Editing a nanobody against a Bartonella MmcQ/YjbR family protein

Target, an MmcQ/YjbR family DNA-binding protein from unclassified Bartonella: MSLYDVKDFDEFVTSLKSVTLHDQWHARVAKIGGKFFAALGVKGGLWVDCLVFKVAPSSYLMMLEQDGIKRAPYTSSTWPAVHKNSELTDDELKIYIARPYDIVVKSLTRKKRQECGVE

Starting nanobody, numbered sequentially along the chain: EVQLVESGGGLVQPGGSLRLSCAASGVTFSNYVMGWFRQAPGKGREFVATHESYKNRYRTNYADSVKGRFTISRDNAGNSVYLQMNSLRAEDTAVYYCLFFYQDFDGGILYPEYWGQGTQVTVSS

Predicted complex (target, then binder):
Amino acid sequence: MSLYDVKDFDEFVTSLKSVTLHDQWHARVAKIGGKFFAALGVKGGLWVDCLVFKVAPSSYLMMLEQDGIKRAPYTSSTWPAVHKNSELTDDELKIYIARPYDIVVKSLTRKKRQECGVE
Amino acid sequence: EVQLVESGGGLVQPGGSLRLSCAASGVTFSNYVMGWFRQAPGKGREFVATHESYKNRYRTNYADSVKGRFTISRDNAGNSVYLQMNSLRAEDTAVYYCLFFYQDFDGGILYPEYWGQGTQVTVSS
Repeated sequence: MSLYDVKDFDEFVTSLKSVTLHDQWHARVAKIGGKFFAALGVKGGLWVDCLVFKVAPSSYLMMLEQDGIKRAPYTSSTWPAVHKNSELTDDELKIYIARPYDIVVKSLTRKKRQECGVE
Repeated sequence: EVQLVESGGGLVQPGGSLRLSCAASGVTFSNYVMGWFRQAPGKGREFVATHESYKNRYRTNYADSVKGRFTISRDNAGNSVYLQMNSLRAEDTAVYYCLFFYQDFDGGILYPEYWGQGTQVTVSS
């Protein structure tokens, strides 16, 4: 199992409630309520061999100190791109990705949360 | 409606140079990522270079295969992006597509990509 495999990435992110999958920006993109929270870069894109996901600002700075973790291009200050050669394990990545799901859900309006079924 | 028109493709010998241009109409582009992807015969489209908007200090991104040989630049007043391609190799043979999309990533919204129709670059001796 590897979260850098599209099949395993899809299986994991869809285990979170009401997640939709999209092919966009040369990436496999996970969204909740129309908002992106995690993506797996595909061959030919700028994010190839990387997982991109939102993190808390305090985590972002610490993560960028590690080998294989950089700012994801096109993003501001809370979206690392974690290369498959980084030292993060699949178990650690699952924890990291579940957090941005929760953060994005909390940022949705009450109307949008009701539409998506994630009250 | 946004329309993108590429130009500058052609036939060139290995080691030669070409400059691609892409002009856009229909919107103001200071907030856009502008860039280039390419597609060789029998392959998928692949990233070449992008120029981010003022929101990210006009940062540039390059595929490893073109770093040091290709230079992307933009002209916001002319709604244009350029790709200077030097030291061309046979492997650079492809249809080159320009790409624009609005850059507002903090809200978690991935805006639609606009693509040109492509311009052929052929590197052959």

All structures and binding effects here are model predictions, so experiments might show something different.

1. Q: In the starting binder, the first reference, CDR3 Gln103 hydrogen-bonds to the target's Tyr74 backbone, and Phe105 nestles among target Trp25, Phe36, Trp47, Tyr74, Thr75 and Trp79. Would dropping Q103D+F105I from the panel mean missing a better binder? A: No, predicted binding declines sharply, with no reliable pose. Shrinking both side chains may loosen the fit, but their effects cannot be separated.

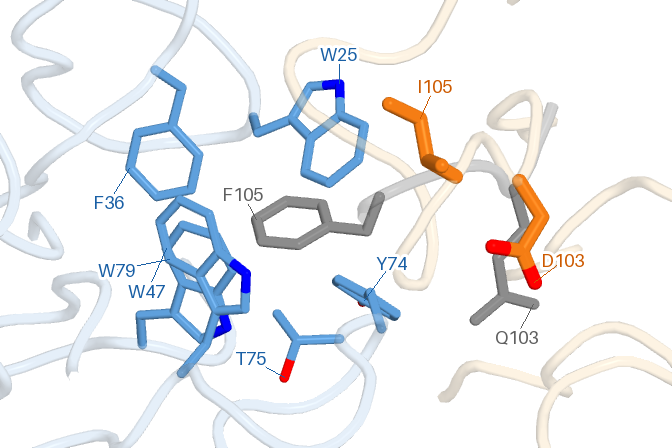
Q103D+F105I on the reference pose near target Trp25, Phe36 and Tyr74, with old side chains gray, new ones orange and target residues blue. These views use one predicted model apiece and draw its polar contacts as dashes; the description keeps to bonds found in a majority of the models.

2. Q: CDR3 Asp106 hydrogen-bonds to target Ser76. How would D106R change engagement? A: Predicted engagement weakens greatly, and the binder's placement becomes uncertain. Long, positive arginine is probably a poor substitute for a short carboxylate that accepts a hydrogen bond.

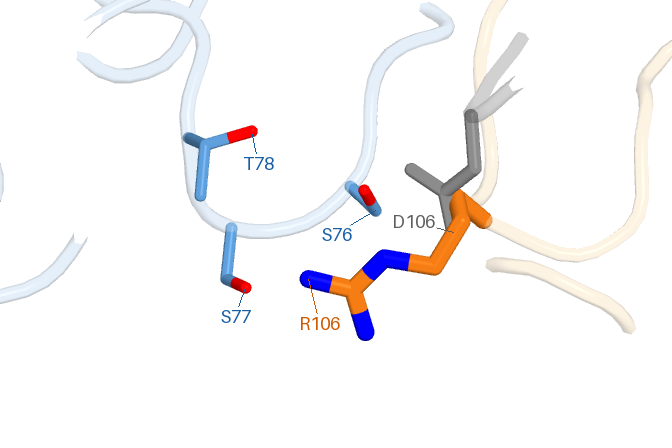
D106R on the reference pose, beside target Ser76, Ser77 and Thr78.

3. Q: CDR2 Arg59 lies against the like-charged target Arg71, CDR3 Phe101 against target Trp25 and Tyr74, and Phe105 in the target's aromatic cluster. Does R59K+F101L+F105Y gain or lose affinity? A: It loses much of its predicted affinity and has no dependable pose. Removing one ring or adding a hydroxyl to another could disturb packing, though no edit is isolated.

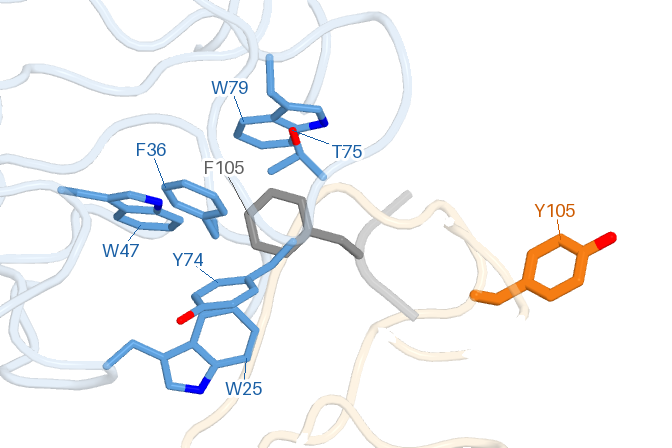
F105Y on the reference pose, among target Trp25, Phe36, Trp47 and Tyr74.

4. Q: Phe105 occupies that cluster, while CDR3 Gly107 grazes target Lys35. Would swapping in F105I+G107S be an upgrade? A: No, it is a large predicted downgrade, without a trustworthy pose. Either edit, or both, could be responsible.

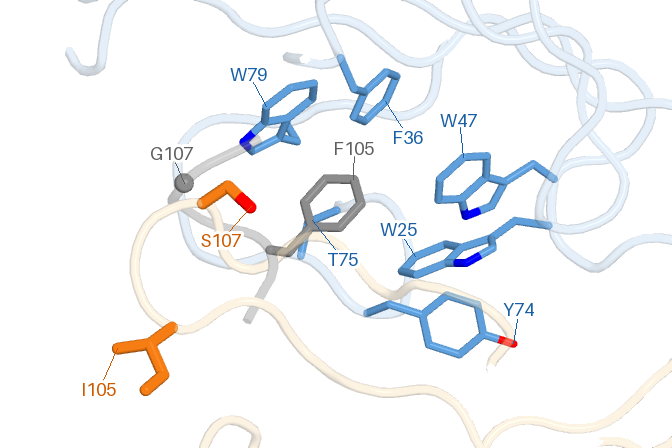
F105I+G107S on the reference pose, near target Trp25, Phe36 and Tyr74.

5. Q: Is G107S alone, at that glancing contact with target Lys35, tolerated without loss of affinity? A: No, predicted affinity falls steeply and no clear pose emerges. So light a contact hardly explains this; in this sequence, the loop may need glycine's flexibility.

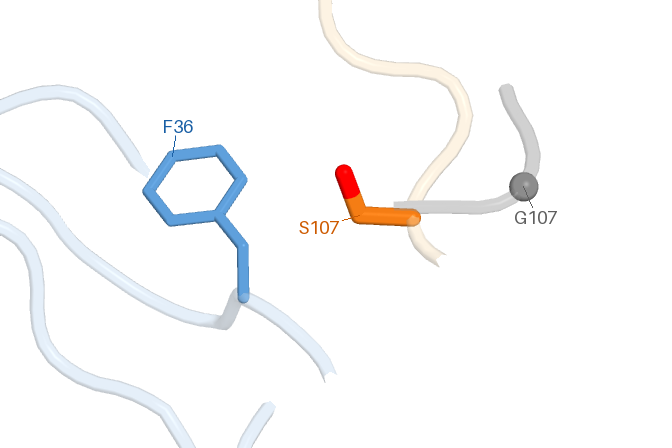
G107S beside target Phe36.

6. Q: CDR2 Tyr54 has no lasting target contact, while Phe101 and Phe105 both meet target Trp25 and Tyr74. Would replacing the reference with Y54K+F101H+F105I improve the hit? A: Yes, it is a predicted improvement and becomes the reference. Lys54 stays clear of the target, His101 keeps both aromatic partners, and Ile105 only brushes target Tyr74 and Ser76. These contacts do not explain the gain. Since F105I also appears in two poor candidates, its effect may depend on the accompanying edits.

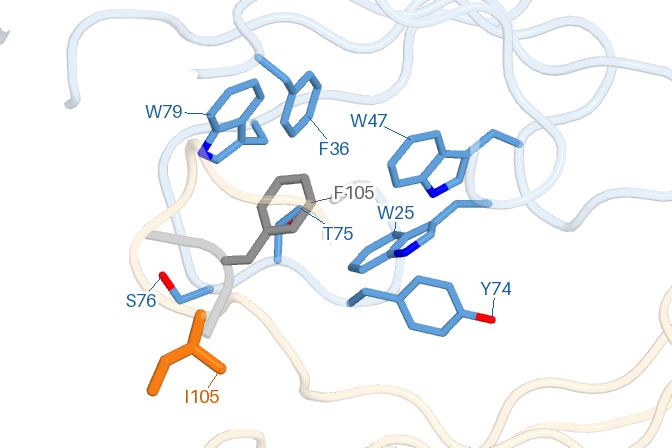
F105I with target Trp25, Phe36, Tyr74 and Ser76.

7. Q: Gln103 now rests on target Tyr74 and hydrogen-bonds to its backbone, while Gly107 skims target Trp79. Would dropping Q103D+G107S mean missing a better binder? A: Yes, it is predicted to bind better and becomes the reference. Asp103 keeps the packing without the bond, and Ser107 grazes target Lys35. Binder Asn56 trades its bond to the target's Thr75 backbone for one to the Tyr74 backbone, while binder Glu52 and Ile105 reach target Pro73 and Phe36, respectively. The loops may settle more snugly. G107S alone hurts the starting design, so context evidently matters.

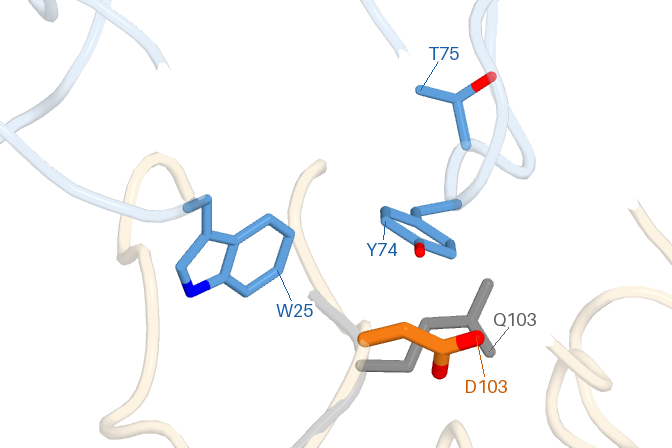
Q103D near target Trp25, Tyr74 and Thr75.

8. Q: CDR2 Asn56 hydrogen-bonds to the backbone of target Tyr74 and Ser76, and the backbone of CDR3 Tyr111 bonds to target Trp25. How would N56F+Y111F change engagement? A: Predicted engagement weakens greatly, leaving no reliable pose. Phe111 could still make a backbone bond, whereas Phe56 lacks asparagine's amide, making N56F the likelier cause.

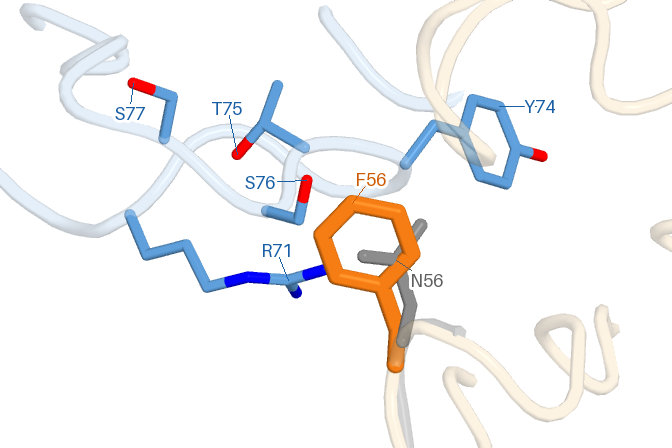
N56F on the reference pose, near target Tyr74, Thr75 and Ser76.

9. Q: CDR1 Phe29 makes no persistent target contact. Does F29S gain or lose affinity? A: It gains predicted affinity and becomes the reference. Ser29 is also away from the target, but the backbone of binder framework Arg45 now bonds to target His26, and binder Ile105 and Asp106 pack against target Tyr74 and Thr75, respectively. Binder Glu52 leaves target Pro73, and Asp106 loses a bond to target Trp79. The benefit is presumably indirect, perhaps through altered loop seating.

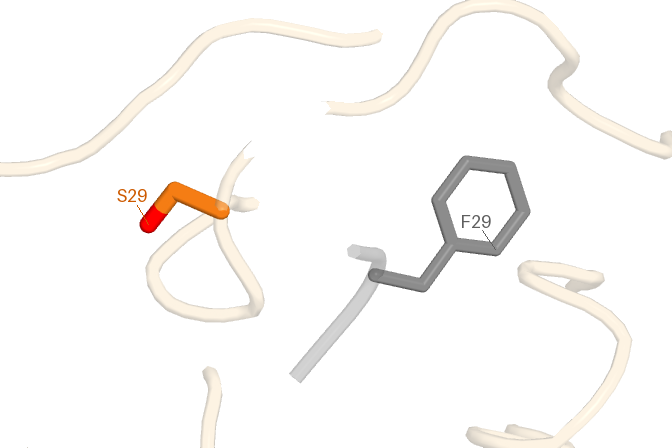
F29S with the earlier binder laid onto the new pose and no target residue close enough to draw.

10. Q: Asn56 hydrogen-bonds to the target's Tyr74 backbone. Would swapping in N56F alone be an upgrade? A: No, it is a severe predicted downgrade with an uncertain pose. This edit suffices to do the damage, probably because a bulky, nonpolar ring cannot satisfy the target's backbone.

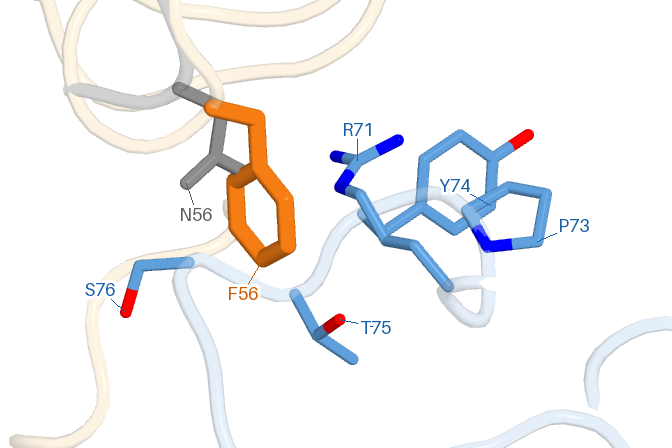
N56F on the reference pose, near target Pro73, Tyr74 and Thr75.

11. Q: Besides that Asn56 bond, CDR3 Tyr102 brushes target Trp25, and Asp106 lies against target Thr75 and Ser76, bonding to the serine's side chain and backbone. Is N56Q+Y102P+D106G tolerated? A: No, predicted affinity drops heavily and no dependable pose remains. Glutamine may overreach, proline restricts the loop, and glycine removes the carboxylate; any could contribute.

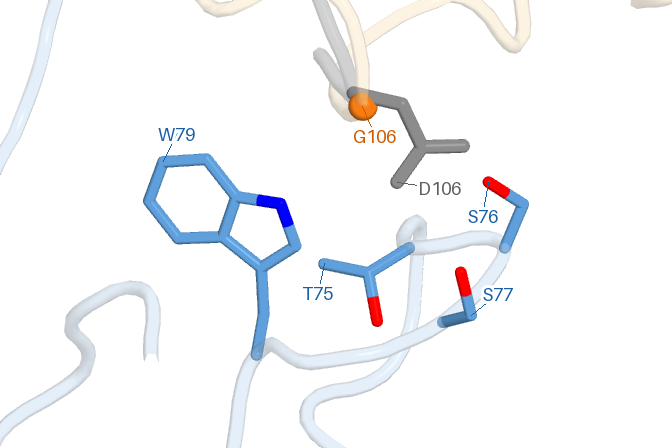
D106G beside target Thr75, Ser76, Ser77 and Trp79.

12. Q: CDR2 Glu52 forms a salt bridge with target Arg71, rests on target Tyr74 and bonds to its backbone. Would switching to E52Q improve the hit? A: No, it is a major predicted setback, without a clear pose. Glutamine keeps the size but loses the charge, suggesting that the salt bridge matters, especially with the binder's positive Arg59 nearby.

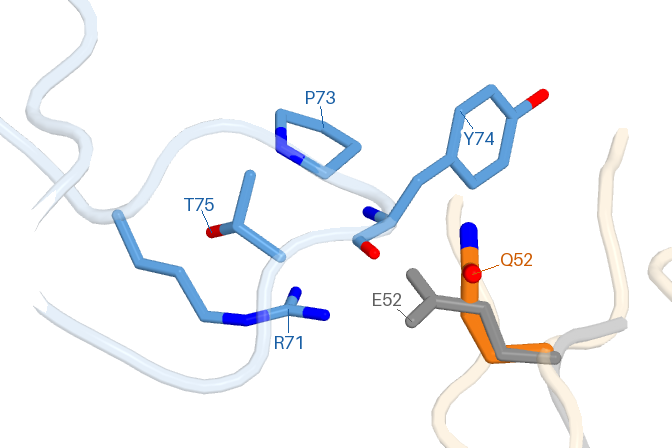
E52Q on the reference pose, near target Arg71 and Tyr74.

13. Q: Glu52 pairs with target Arg71, Tyr102 grazes target Trp25, and the Ser107 backbone now bonds to target Lys35. Would dropping E52H+Y102W+S107L mean missing a better binder? A: No, predicted binding declines sharply and the placement is unreliable. Losing the charge at 52 could suffice, as with E52Q, so the two bulkier CDR3 residues cannot be judged.

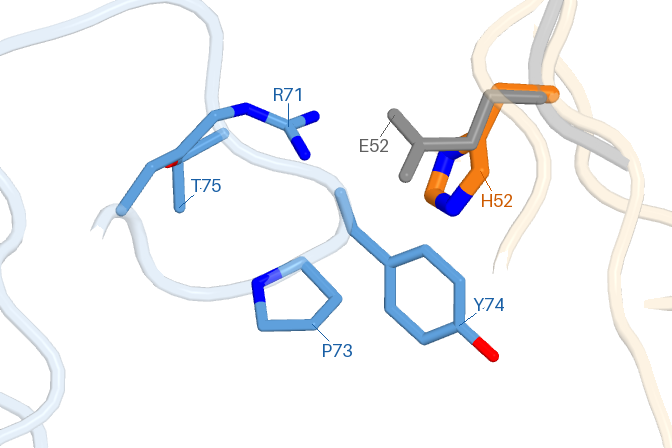
E52H on the reference pose, near target Arg71 and Tyr74.

14. Q: Tyr102 makes only slight contact with target Trp25. How would Y102F change engagement? A: Predicted engagement is about the same, and the reference stays. Phe102 makes the same light contact, so the hydroxyl seems dispensable.

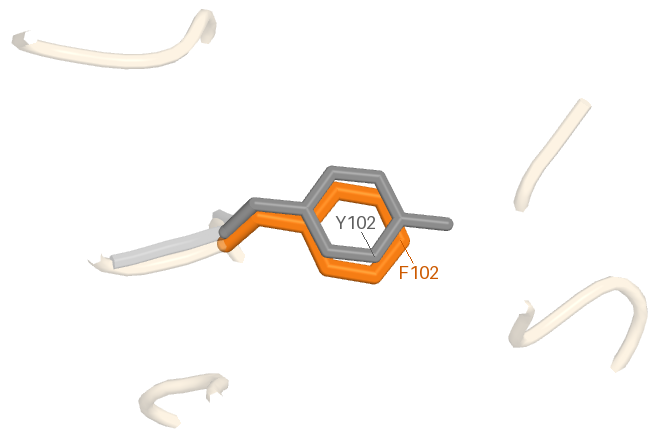
Y102F, with no target residue close enough to draw.

15. Q: His101 lies against target Trp25 and Tyr74. CDR3 Leu110 packs with target Gln24, Trp25, Val29 and Phe36, its backbone bonding to Gln24. Does H101I+L110K gain or lose affinity? A: It suffers a large predicted loss. Ile101 keeps both partners, but Lys110 has no stable contact and the binder shifts. Binder Ile109 moves onto target Trp25 and Phe36, while the binder loses its Arg45 bond to target His26, plus its Thr50 bond and Glu52 packing with target Tyr74. A charge on this hydrophobic patch is the likely problem, though it is not tested alone.

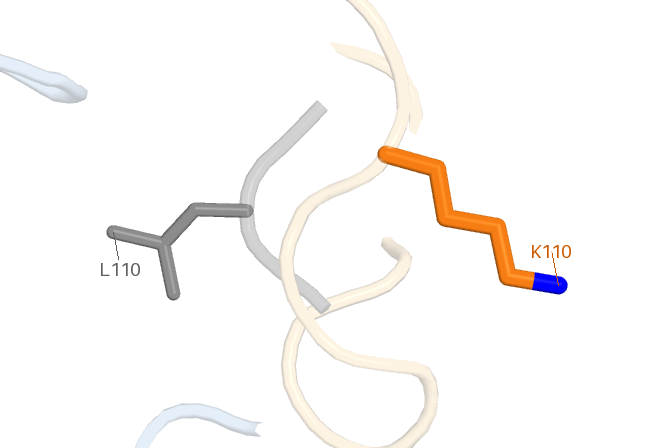
L110K with the earlier binder laid onto the new pose and no target residue close enough to draw.

16. Q: CDR2 Thr50 packs against and hydrogen-bonds to target Tyr74, while His101 touches target Tyr74 and Trp25. Would swapping in T50S+H101F be an upgrade? A: No, it is a large predicted downgrade. Ser50 keeps both interactions, but Phe101 meets only Tyr74, and binder Arg45 loses its bond to target His26. These small changes only partly explain so large a drop.

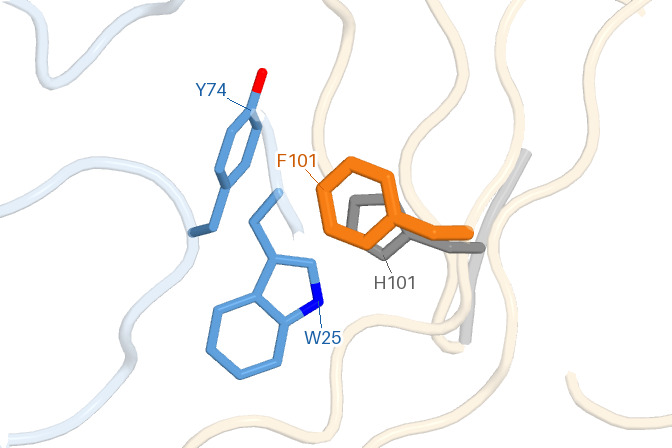
H101F beside target Trp25 and Tyr74.

17. Q: Asn56 bonds to the target's Tyr74 backbone, and His101 contacts target Trp25 and Tyr74. Is N56Y+H101F tolerated? A: No, much predicted affinity is lost, along with any reliable pose. A ring at 56 probably fits poorly, as with N56F, though H101F may contribute.

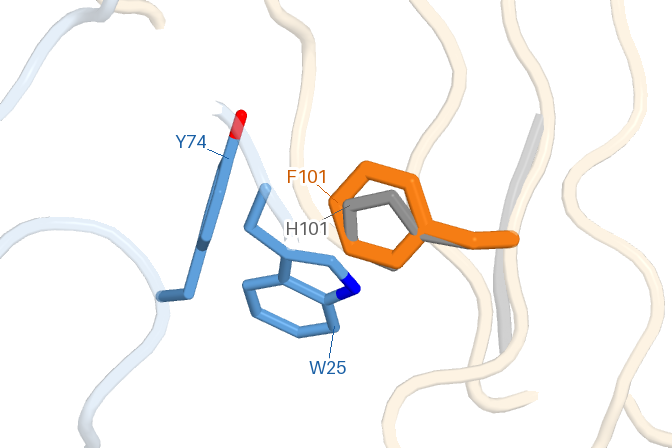
H101F on the reference pose, beside target Trp25 and Tyr74.

18. Q: His101 sits against target Trp25 and Tyr74, and Asp103 now just skims that tyrosine. Would switching to H101F+D103I improve the hit? A: No, it is a predicted setback, though milder than the other losses. Both new residues pack against target Trp25 and Tyr74. Binder Asp106 gains a bond to target Trp79 but leaves target Thr75, and binder Asn61 leaves target Pro73. The added hydrophobic contact may come at the expense of fit elsewhere.

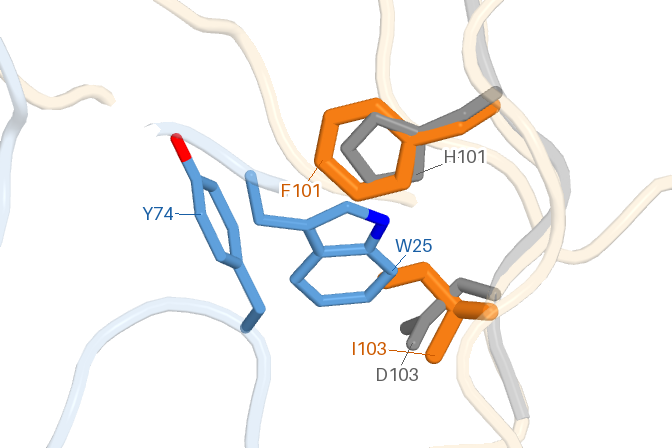
H101F+D103I beside target Trp25 and Tyr74.

The best design is candidate 9, carrying F29S+Y54K+F101H+Q103D+F105I+G107S. It has a confidently modelled interface and is predicted to bind far better than the start.

Final sequence: EVQLVESGGGLVQPGGSLRLSCAASGVTSSNYVMGWFRQAPGKGREFVATHESKKNRYRTNYADSVKGRFTISRDNAGNSVYLQMNSLRAEDTAVYYCLFHYDDIDSGILYPEYWGQGTQVTVSS

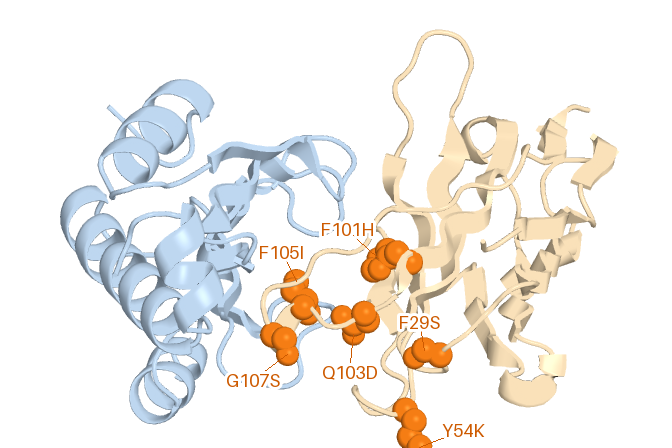
The final complex, with the target pale blue, the binder pale orange and side chains that differ from the start as orange spheres.

The predictions favor a binder that surrounds target Tyr74 and covers the hydrophobic surface around target Trp25 and Phe36. Binder Val33, Thr50, Glu52 and His101 pack on the tyrosine, while Ile105 and Leu110 supply nonpolar side chains for that surface. Histidine appears preferable at 101, although it is never tested alone. Backbone bonds from binder Ser107, Gly108, Leu110 and Tyr111 secure CDR3, and framework Phe37, Arg45 and Phe47 extend the interface to target His26 and Gly44 through Leu46.

The clearest predicted preferences are polar: a negative charge at binder 52 for target Arg71, a compact amide at 56 for the target's Tyr74 backbone, and a short acceptor such as aspartate at 106 for target Ser76. The predictions argue against neutralizing 52, placing rings at 56, making 106 positive and, less certainly, charging 110. Position 102 accepts either tyrosine or phenylalanine. Serine at 29 is favored despite making no contact, and Ile105 and Ser107 are favored only in combination with other edits.